# Mutating a minibinder against a bacteriophage protein

The target is a bacteriophage protein: MTFDYHSPSGRPRKPAAPVPDLPSPRASSAAPRFLPREEIEACNTYHEVCALAWKHRRHRGMSQPYLAATCDLIQQHVSDYFRPDERDESGRKRRKLPADKVGVVQEQLGNCAIAQWLARDMALRLVEEYFAMETVR

The starting binder is: SEEEKKEAVKKKLRNRLEVMKDDPKFTKFLIEYIMEVMKEEFPGMGEVYEEAIKEVYELEFLQ

Here is the predicted structure of the unmutated complex.
């Protein structure tokens, strides 16, 4: 099996893998999958996309404590990472999945939802920065 | 000026990628995906951003 990751255009990038989930399979170590663009674009916040990534985890039986141990996350914070609301019912900010853990978490969850969202968020912010130099001040 | 805009874009990208530089595979993947998003959603701007993004990645994150 080759580890394919899907580009935004939906194509394998370098290694061409003719069969994604079938006996070529070498199987459970398959590259993380891209989620449909519509689901990514429906997420307005980082917490929402982290919750989406968790919802679509490849192994439905995976627990958050297991993910925390495997990815070296702070176990007392991990349930916050995958709640879609930025604040709890007391108004306190929930802890965010650290940016430097997104890669390993993505591999464990088996989808690229967080990277898809971050890339779009970054692209939009770069465009805003570019045009802000033209119009402000 | 166009150079000032490019520099502002590079600075912003550098700051946002700094916190994940310990994972260069993921950083490279993310940069490539950012470029794909720029080409698809902002096609008139792709060349400007592609050059700036590649400069930041090559100077800051390639070993």

Every structure and outcome here is a computed prediction, with nothing measured in a lab.

## K5E and D23P

Binder Lys5, in helix 1, lies against target Tyr130 and Met133 and forms a salt bridge with Glu134. Binder Asp23, in a loop, grazes target Gly103 and Val104. Does the K5E/D23P mutant hold the target more tightly?

Prediction: Seemingly not; its grip loosens sharply. No reliable pose emerges. Glu5 may repel target Glu134, and proline may distort the loop, but their effects cannot be separated.

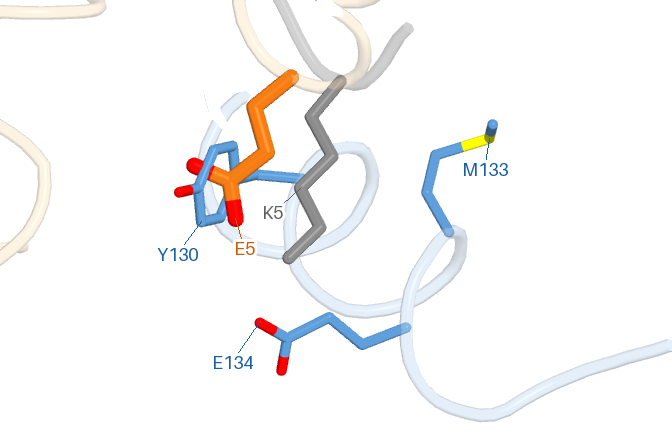
K5E overlaid on the parent pose, with the old side chain gray, the new one orange, and target Tyr130, Met133 and Glu134 blue. Dashes in these pictures mark polar contacts in a single prediction; only those that persist from model to model count as bonds in the text.

## K28R

Binder Lys28, in helix 2, has no lasting target contact. Does K28R give better affinity than the parent sequence has?

Prediction: No, about equal affinity. Arginine keeps the charge and likewise finds no steady partner.

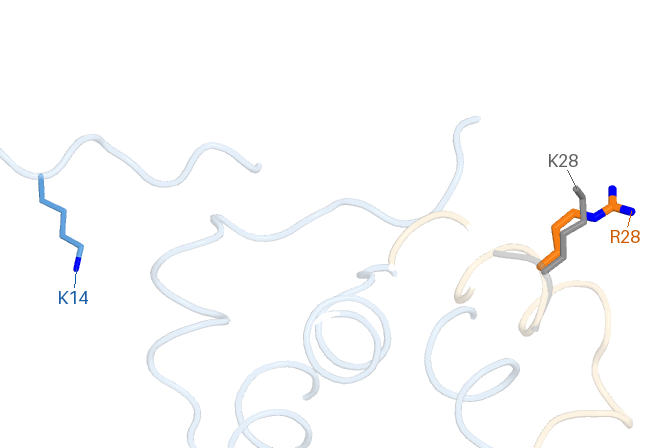
K28R, shown with target Lys14.

## D23K

Say we engineer only D23K into the binder, reversing the charge beside target Gly103 and Val104. Gain, loss, or no real change in binding?

Prediction: A large loss. The binder cannot be placed with confidence. Charge may matter here, though the faint contacts of Asp23 do not explain why.

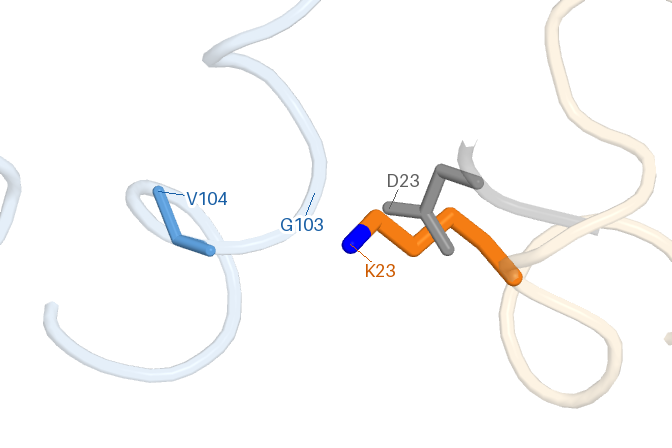
D23K, shown with target Gly103 and Val104.

## V37Y

Binder Val37, in helix 2, rests on target Arg120 and Ala123. Does V37Y make the association less stable?

Prediction: Yes, it becomes less stable. Tyr37 keeps both contacts and hydrogen-bonds to target Arg120, but binder Glu41 loses its salt bridge to that arginine, and binder Val19 leaves target Ala99. The bulky ring probably disturbs the fit.

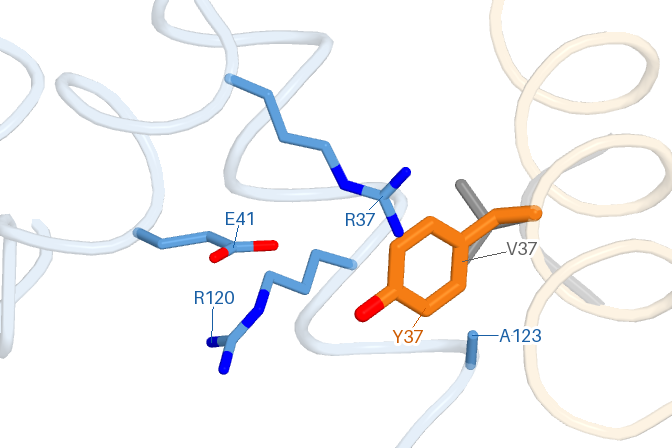
V37Y, shown with target Arg37, Glu41, Arg120 and Ala123.

## K5V and D23N

These mutations neutralize binder Lys5, the partner of target Glu134, and binder Asp23, beside target Gly103 and Val104. Do K5V and D23N do anything to binding at all?

Prediction: Yes, they weaken it greatly. No dependable pose remains, and either lost charge could be responsible.

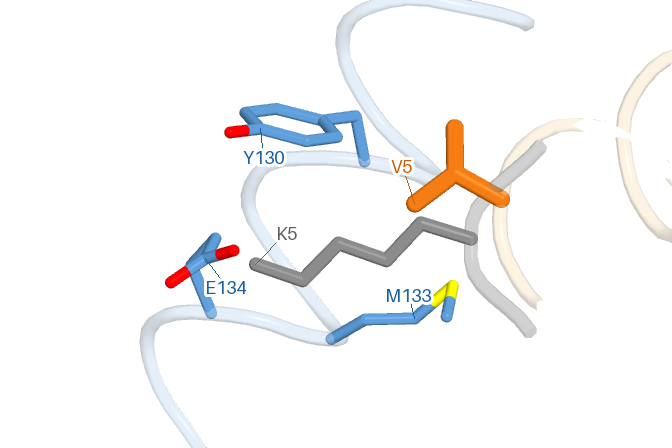
K5V, shown with target Tyr130, Met133 and Glu134.

## F26Q and I53M

Binder Phe26, in helix 2, nestles against target Val102, Gly103, Gln106 and Ala115. Binder Ile53, in helix 3, just brushes target Leu126. Does the F26Q/I53M mutant hold on more tightly?

Prediction: Seemingly not; its grip is far looser. Its placement is uncertain. Trading a well-packed ring for a polar amide is the likelier cause, though neither mutation is tested alone.

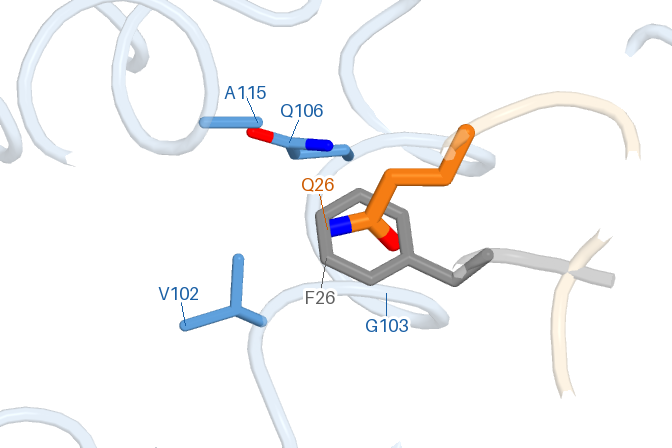
F26Q, shown with target Val102, Gly103, Gln106 and Ala115.

## E36A

Binder Glu36, in helix 2, has no consistent partner on the target. Does E36A improve on the affinity of the parent sequence?

Prediction: No, affinity is about equal. Alanine also makes no steady contact and presumably preserves the helix. The starting binder remains the parent sequence.

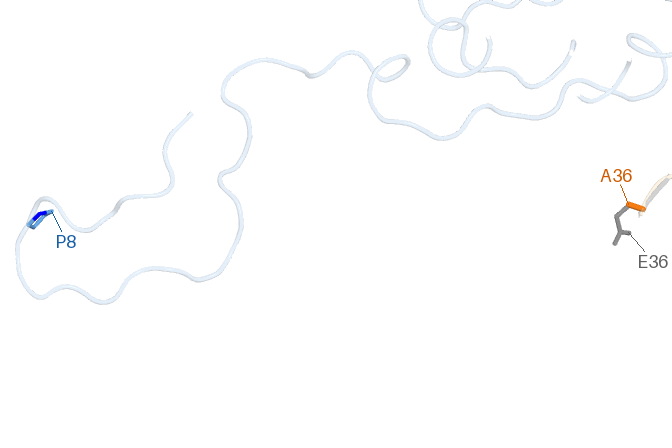
E36A, shown with target Pro8.

## Y49V

Binder Tyr49, in helix 3, touches target Leu126, Val127 and Tyr130 and hydrogen-bonds to the Leu126 backbone. Say we introduce Y49V. Gain, loss, or no real change?

Prediction: A large gain, and Y49V joins the parent sequence. Val49 touches only target Tyr130, while helix 1 contacts shift: binder Val9 reaches target Glu129, and binder Arg16 replaces Lys12 against target Arg125. Despite its hydrogen bond, the tyrosine may have crowded the interface.

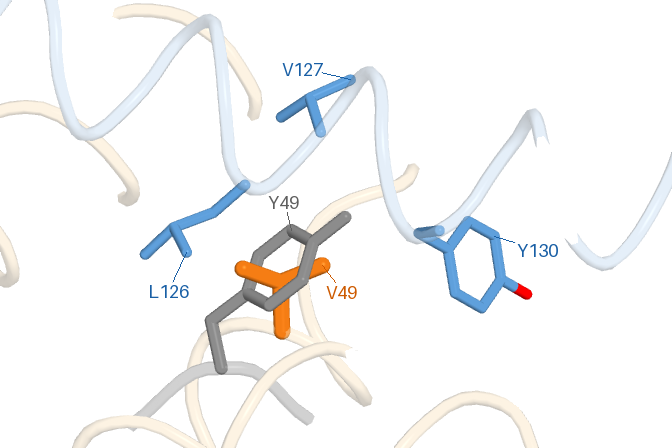
Y49V, shown with target Leu126, Val127 and Tyr130.

## V49A

Binder Val49 now leans on target Tyr130. Does trimming it with V49A make the association less stable?

Prediction: Yes, stability falls, so valine stays. Ala49 has no steady target contact, and binder Glu40 loses its salt bridge to target Arg37. The position seems to suit an intermediate size, smaller than tyrosine but able to reach the target.

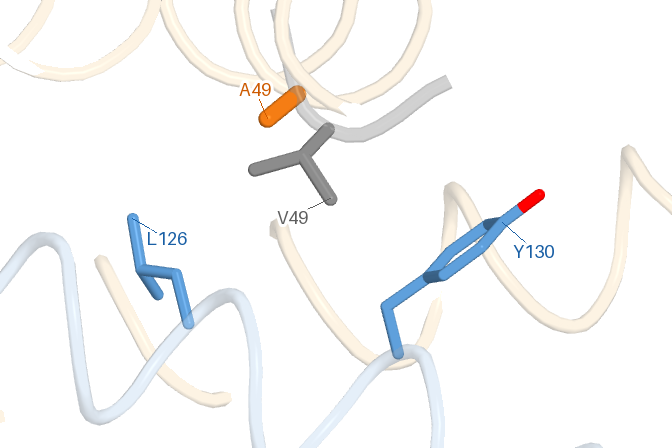
V49A, shown with target Leu126 and Tyr130.

## K12L and F26I

Binder Lys12, in helix 1, lies along target Leu126, while binder Phe26 covers target Val102, Gly103 and Ala115. Do K12L and F26I affect binding at all?

Prediction: Yes, they weaken it severely. No convincing pose is found. Both mutants lacking Phe26 fare badly, suggesting that its flat ring matters, but each carries a second mutation.

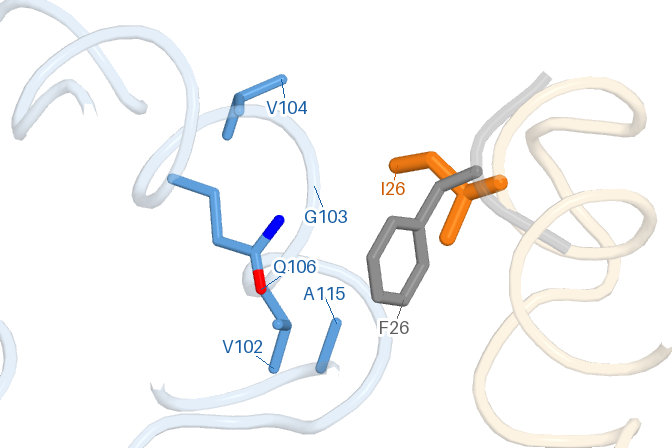
F26I overlaid on the parent pose, with target Val102, Gly103, Val104, Gln106 and Ala115.

## Y33L

Binder Tyr33, in helix 2, sits against target Phe34, Gln116 and Ala119. Does the Y33L mutant hold the target more tightly?

Prediction: Seemingly yes, and Y33L is carried forward. Leu33 keeps those partners and adds target Ala115, while binder Val37 reaches target Ala119. The smaller nonpolar side chain probably lets the helix settle closer to these alanines.

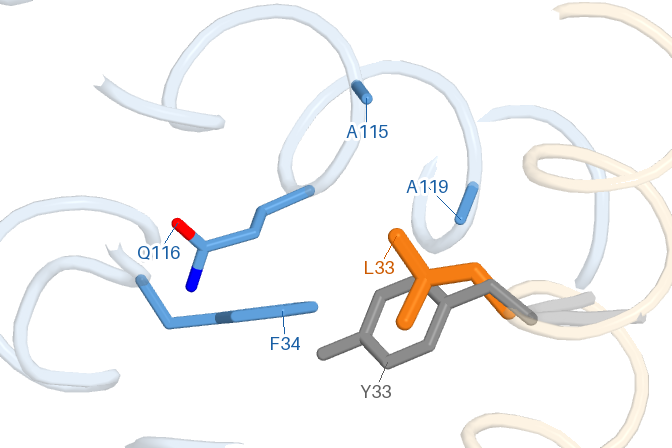
Y33L, shown with target Phe34, Ala115, Gln116 and Ala119.

## L30Y and L59E

Binder Leu30, in helix 2, meets target Ala115, Leu118 and Ala119. Binder Leu59, in helix 3, has no regular target contact. Do L30Y and L59E give better affinity than the parent sequence has?

Prediction: Yes, better affinity, and both are kept. Tyr30 gives up target Ala115 but hydrogen-bonds to the Leu118 backbone, and binder Lys25 gains a salt bridge to target Glu107. Glu59 finds no target partner. The hydrogen bond may help, as may a more water-friendly helix 3, but neither mutation can be credited alone.

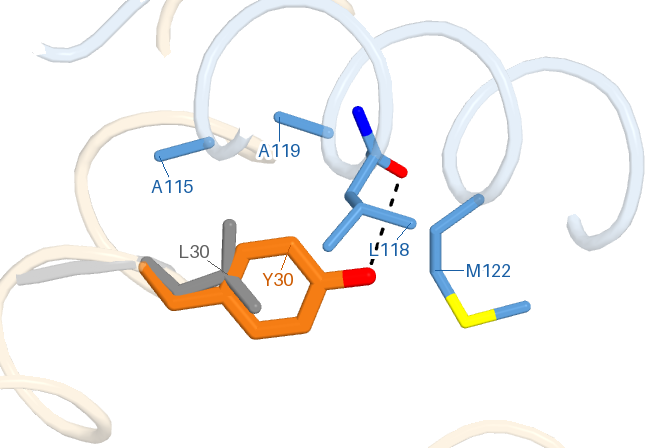
L30Y, with the old binder overlaid on the new pose, beside target Ala115, Leu118, Ala119 and Met122.

## E32K

Binder Glu32, in helix 2, touches Pro23 and Pro25 in a target loop. Say we engineer in E32K. Gain, loss, or no real change?

Prediction: No real change, so Glu32 stays. Lys32 touches only target Pro25. These prolines are uncharged, which may explain why the reversal is tolerated.

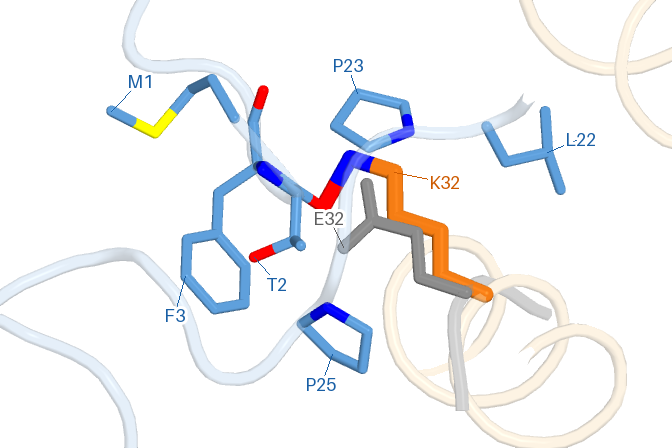
E32K, shown with target Met1, Thr2, Phe3, Leu22, Pro23 and Pro25.

## D23E

Binder Asp23 still only skims target Gly103 and Val104. Does lengthening it with D23E destabilize the association?

Prediction: No, stability is about the same, and Asp23 is retained. Glu23 makes no lasting target contact. Since every mutant that removes this acid fares much worse, negative charge may count for more than packing here.

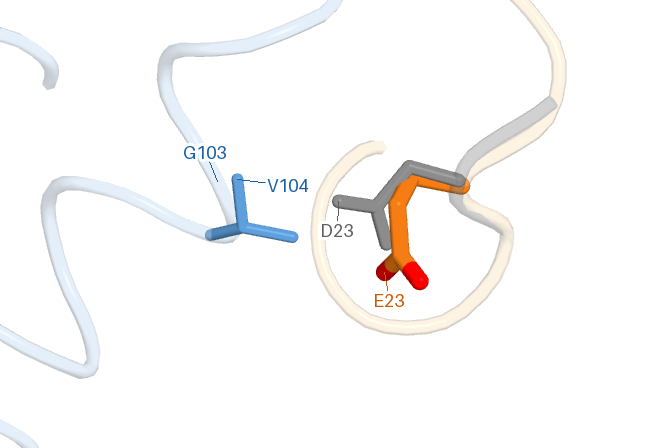
D23E, shown with target Gly103 and Val104.

## F42L

Binder Phe42, in the loop after helix 2, covers target Ala123, Leu124 and Val127. Does F42L do anything to binding?

Prediction: Not really; it is neutral and is not kept. Leu42 loses target Val127 but holds the other two, apparently enough cover for this nonpolar patch.

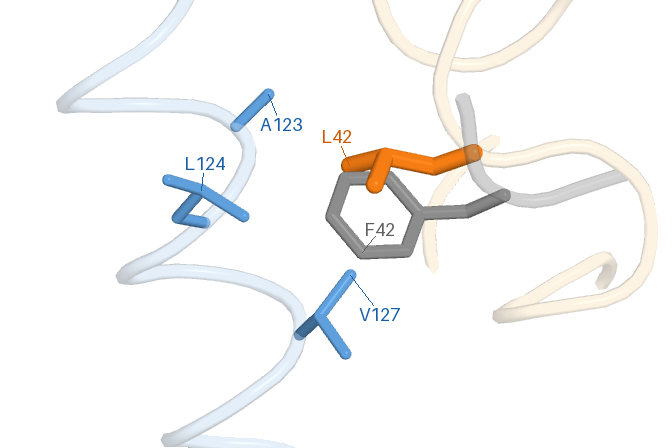
F42L, shown with target Ala123, Leu124 and Val127.

## L13Y

Binder Leu13, in helix 1, fits against target Met122 and Leu126. Does the L13Y mutant grip more tightly?

Prediction: Seemingly not; its grip loosens greatly. Tyr13 touches the same residues, but salt bridges vanish between binder Arg16 and target Asp121, and between binder Lys25 and target Glu107. The larger, more polar ring may push the binder out of position.

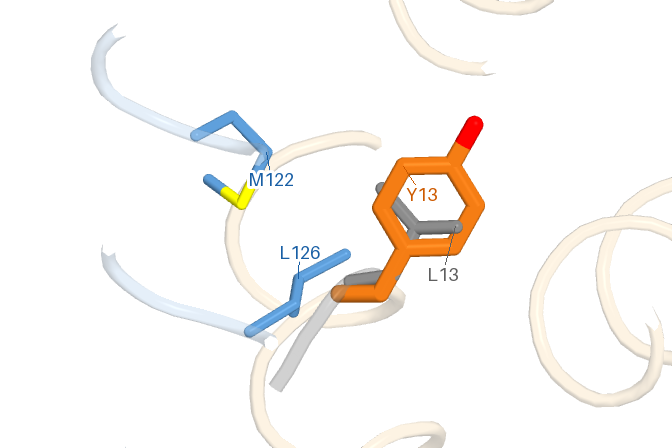
L13Y, shown with target Met122 and Leu126.

## E32R and L33I

Binder Glu32 borders target Pro23 and Pro25, while binder Leu33 contacts target Pro25, Phe34, Ala115, Gln116 and Ala119. Do E32R and L33I raise affinity above that of the parent sequence?

Prediction: No, affinity is about equal, and neither is adopted. Arg32 keeps both prolines, and Ile33 loses only target Gln116. The nonpolar packing seems largely preserved.

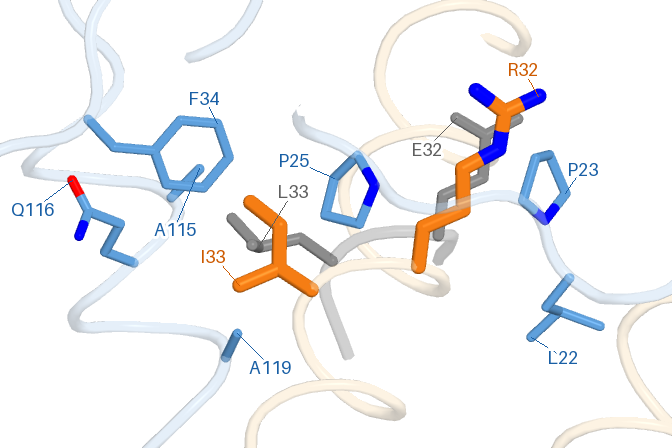
L33I and E32R, shown with target Leu22, Pro23, Pro25, Phe34, Ala115, Gln116 and Ala119.

## K5L

Binder Lys5 still lies across target Tyr130 and Met133 and pairs with Glu134. Say we make K5L. Gain, loss, or no real change?

Prediction: No real change, so Lys5 stays. Leu5 gives up the salt bridge and rests on target Glu129, Tyr130 and Met133. Packing can apparently stand in for the charge. The earlier losses with K5E and K5V could therefore reflect either less suitable side chains or the accompanying Asp23 mutations.

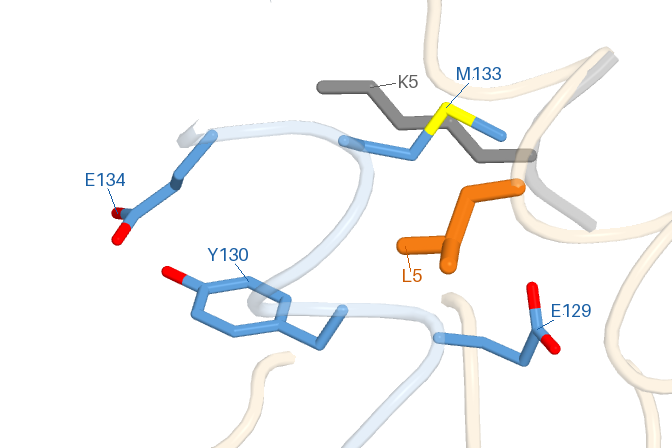
K5L, shown with target Glu129, Tyr130, Met133 and Glu134.

## What this target wants from a binder

The best design overall carries L30Y, Y33L, Y49V and L59E, and is predicted to bind far better than the starting binder.

Its sequence is: SEEEKKEAVKKKLRNRLEVMKDDPKFTKFYIELIMEVMKEEFPGMGEVVEEAIKEVYEEEFLQ

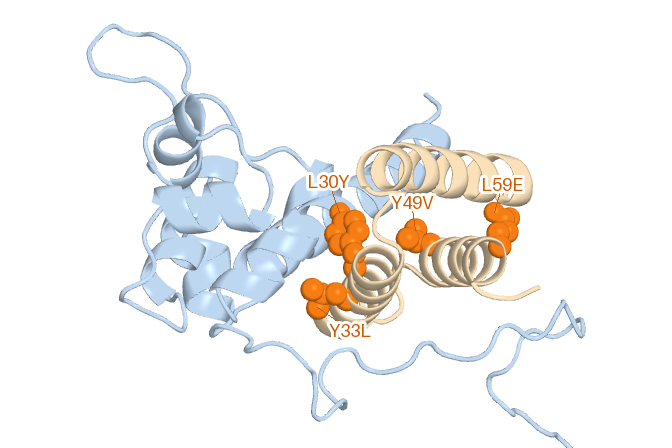
The final complex, with the target pale blue, the binder pale orange, and side chains that differ from the start as orange spheres.

The predictions favor a largely nonpolar face fitted to the target's helical surface from Ala115 to Tyr130. Binder helix 2 supplies aromatic Phe26 and Phe29, leucine or isoleucine at 33, and compact Val37. Binder Tyr30, favored in combination with Glu59, adds a hydrogen bond to the target backbone. Elsewhere on the binder, leucine suits position 13, valine suits 49, and either phenylalanine or leucine serves at 42.

Around this core, the modelled salt bridges join binder Arg16, Lys25 and Glu41 to target Asp121, Glu107 and Arg120, respectively. An acid is favored at binder position 23, whereas 32 accepts either charge and 5 accepts lysine or leucine.

The predictions argue against tyrosine at binder positions 13, 37 and 49, alanine at 49 and lysine at 23, and, less certainly, against replacing Phe26. They appear to reward a side chain of the right size more reliably than an extra hydrogen bond.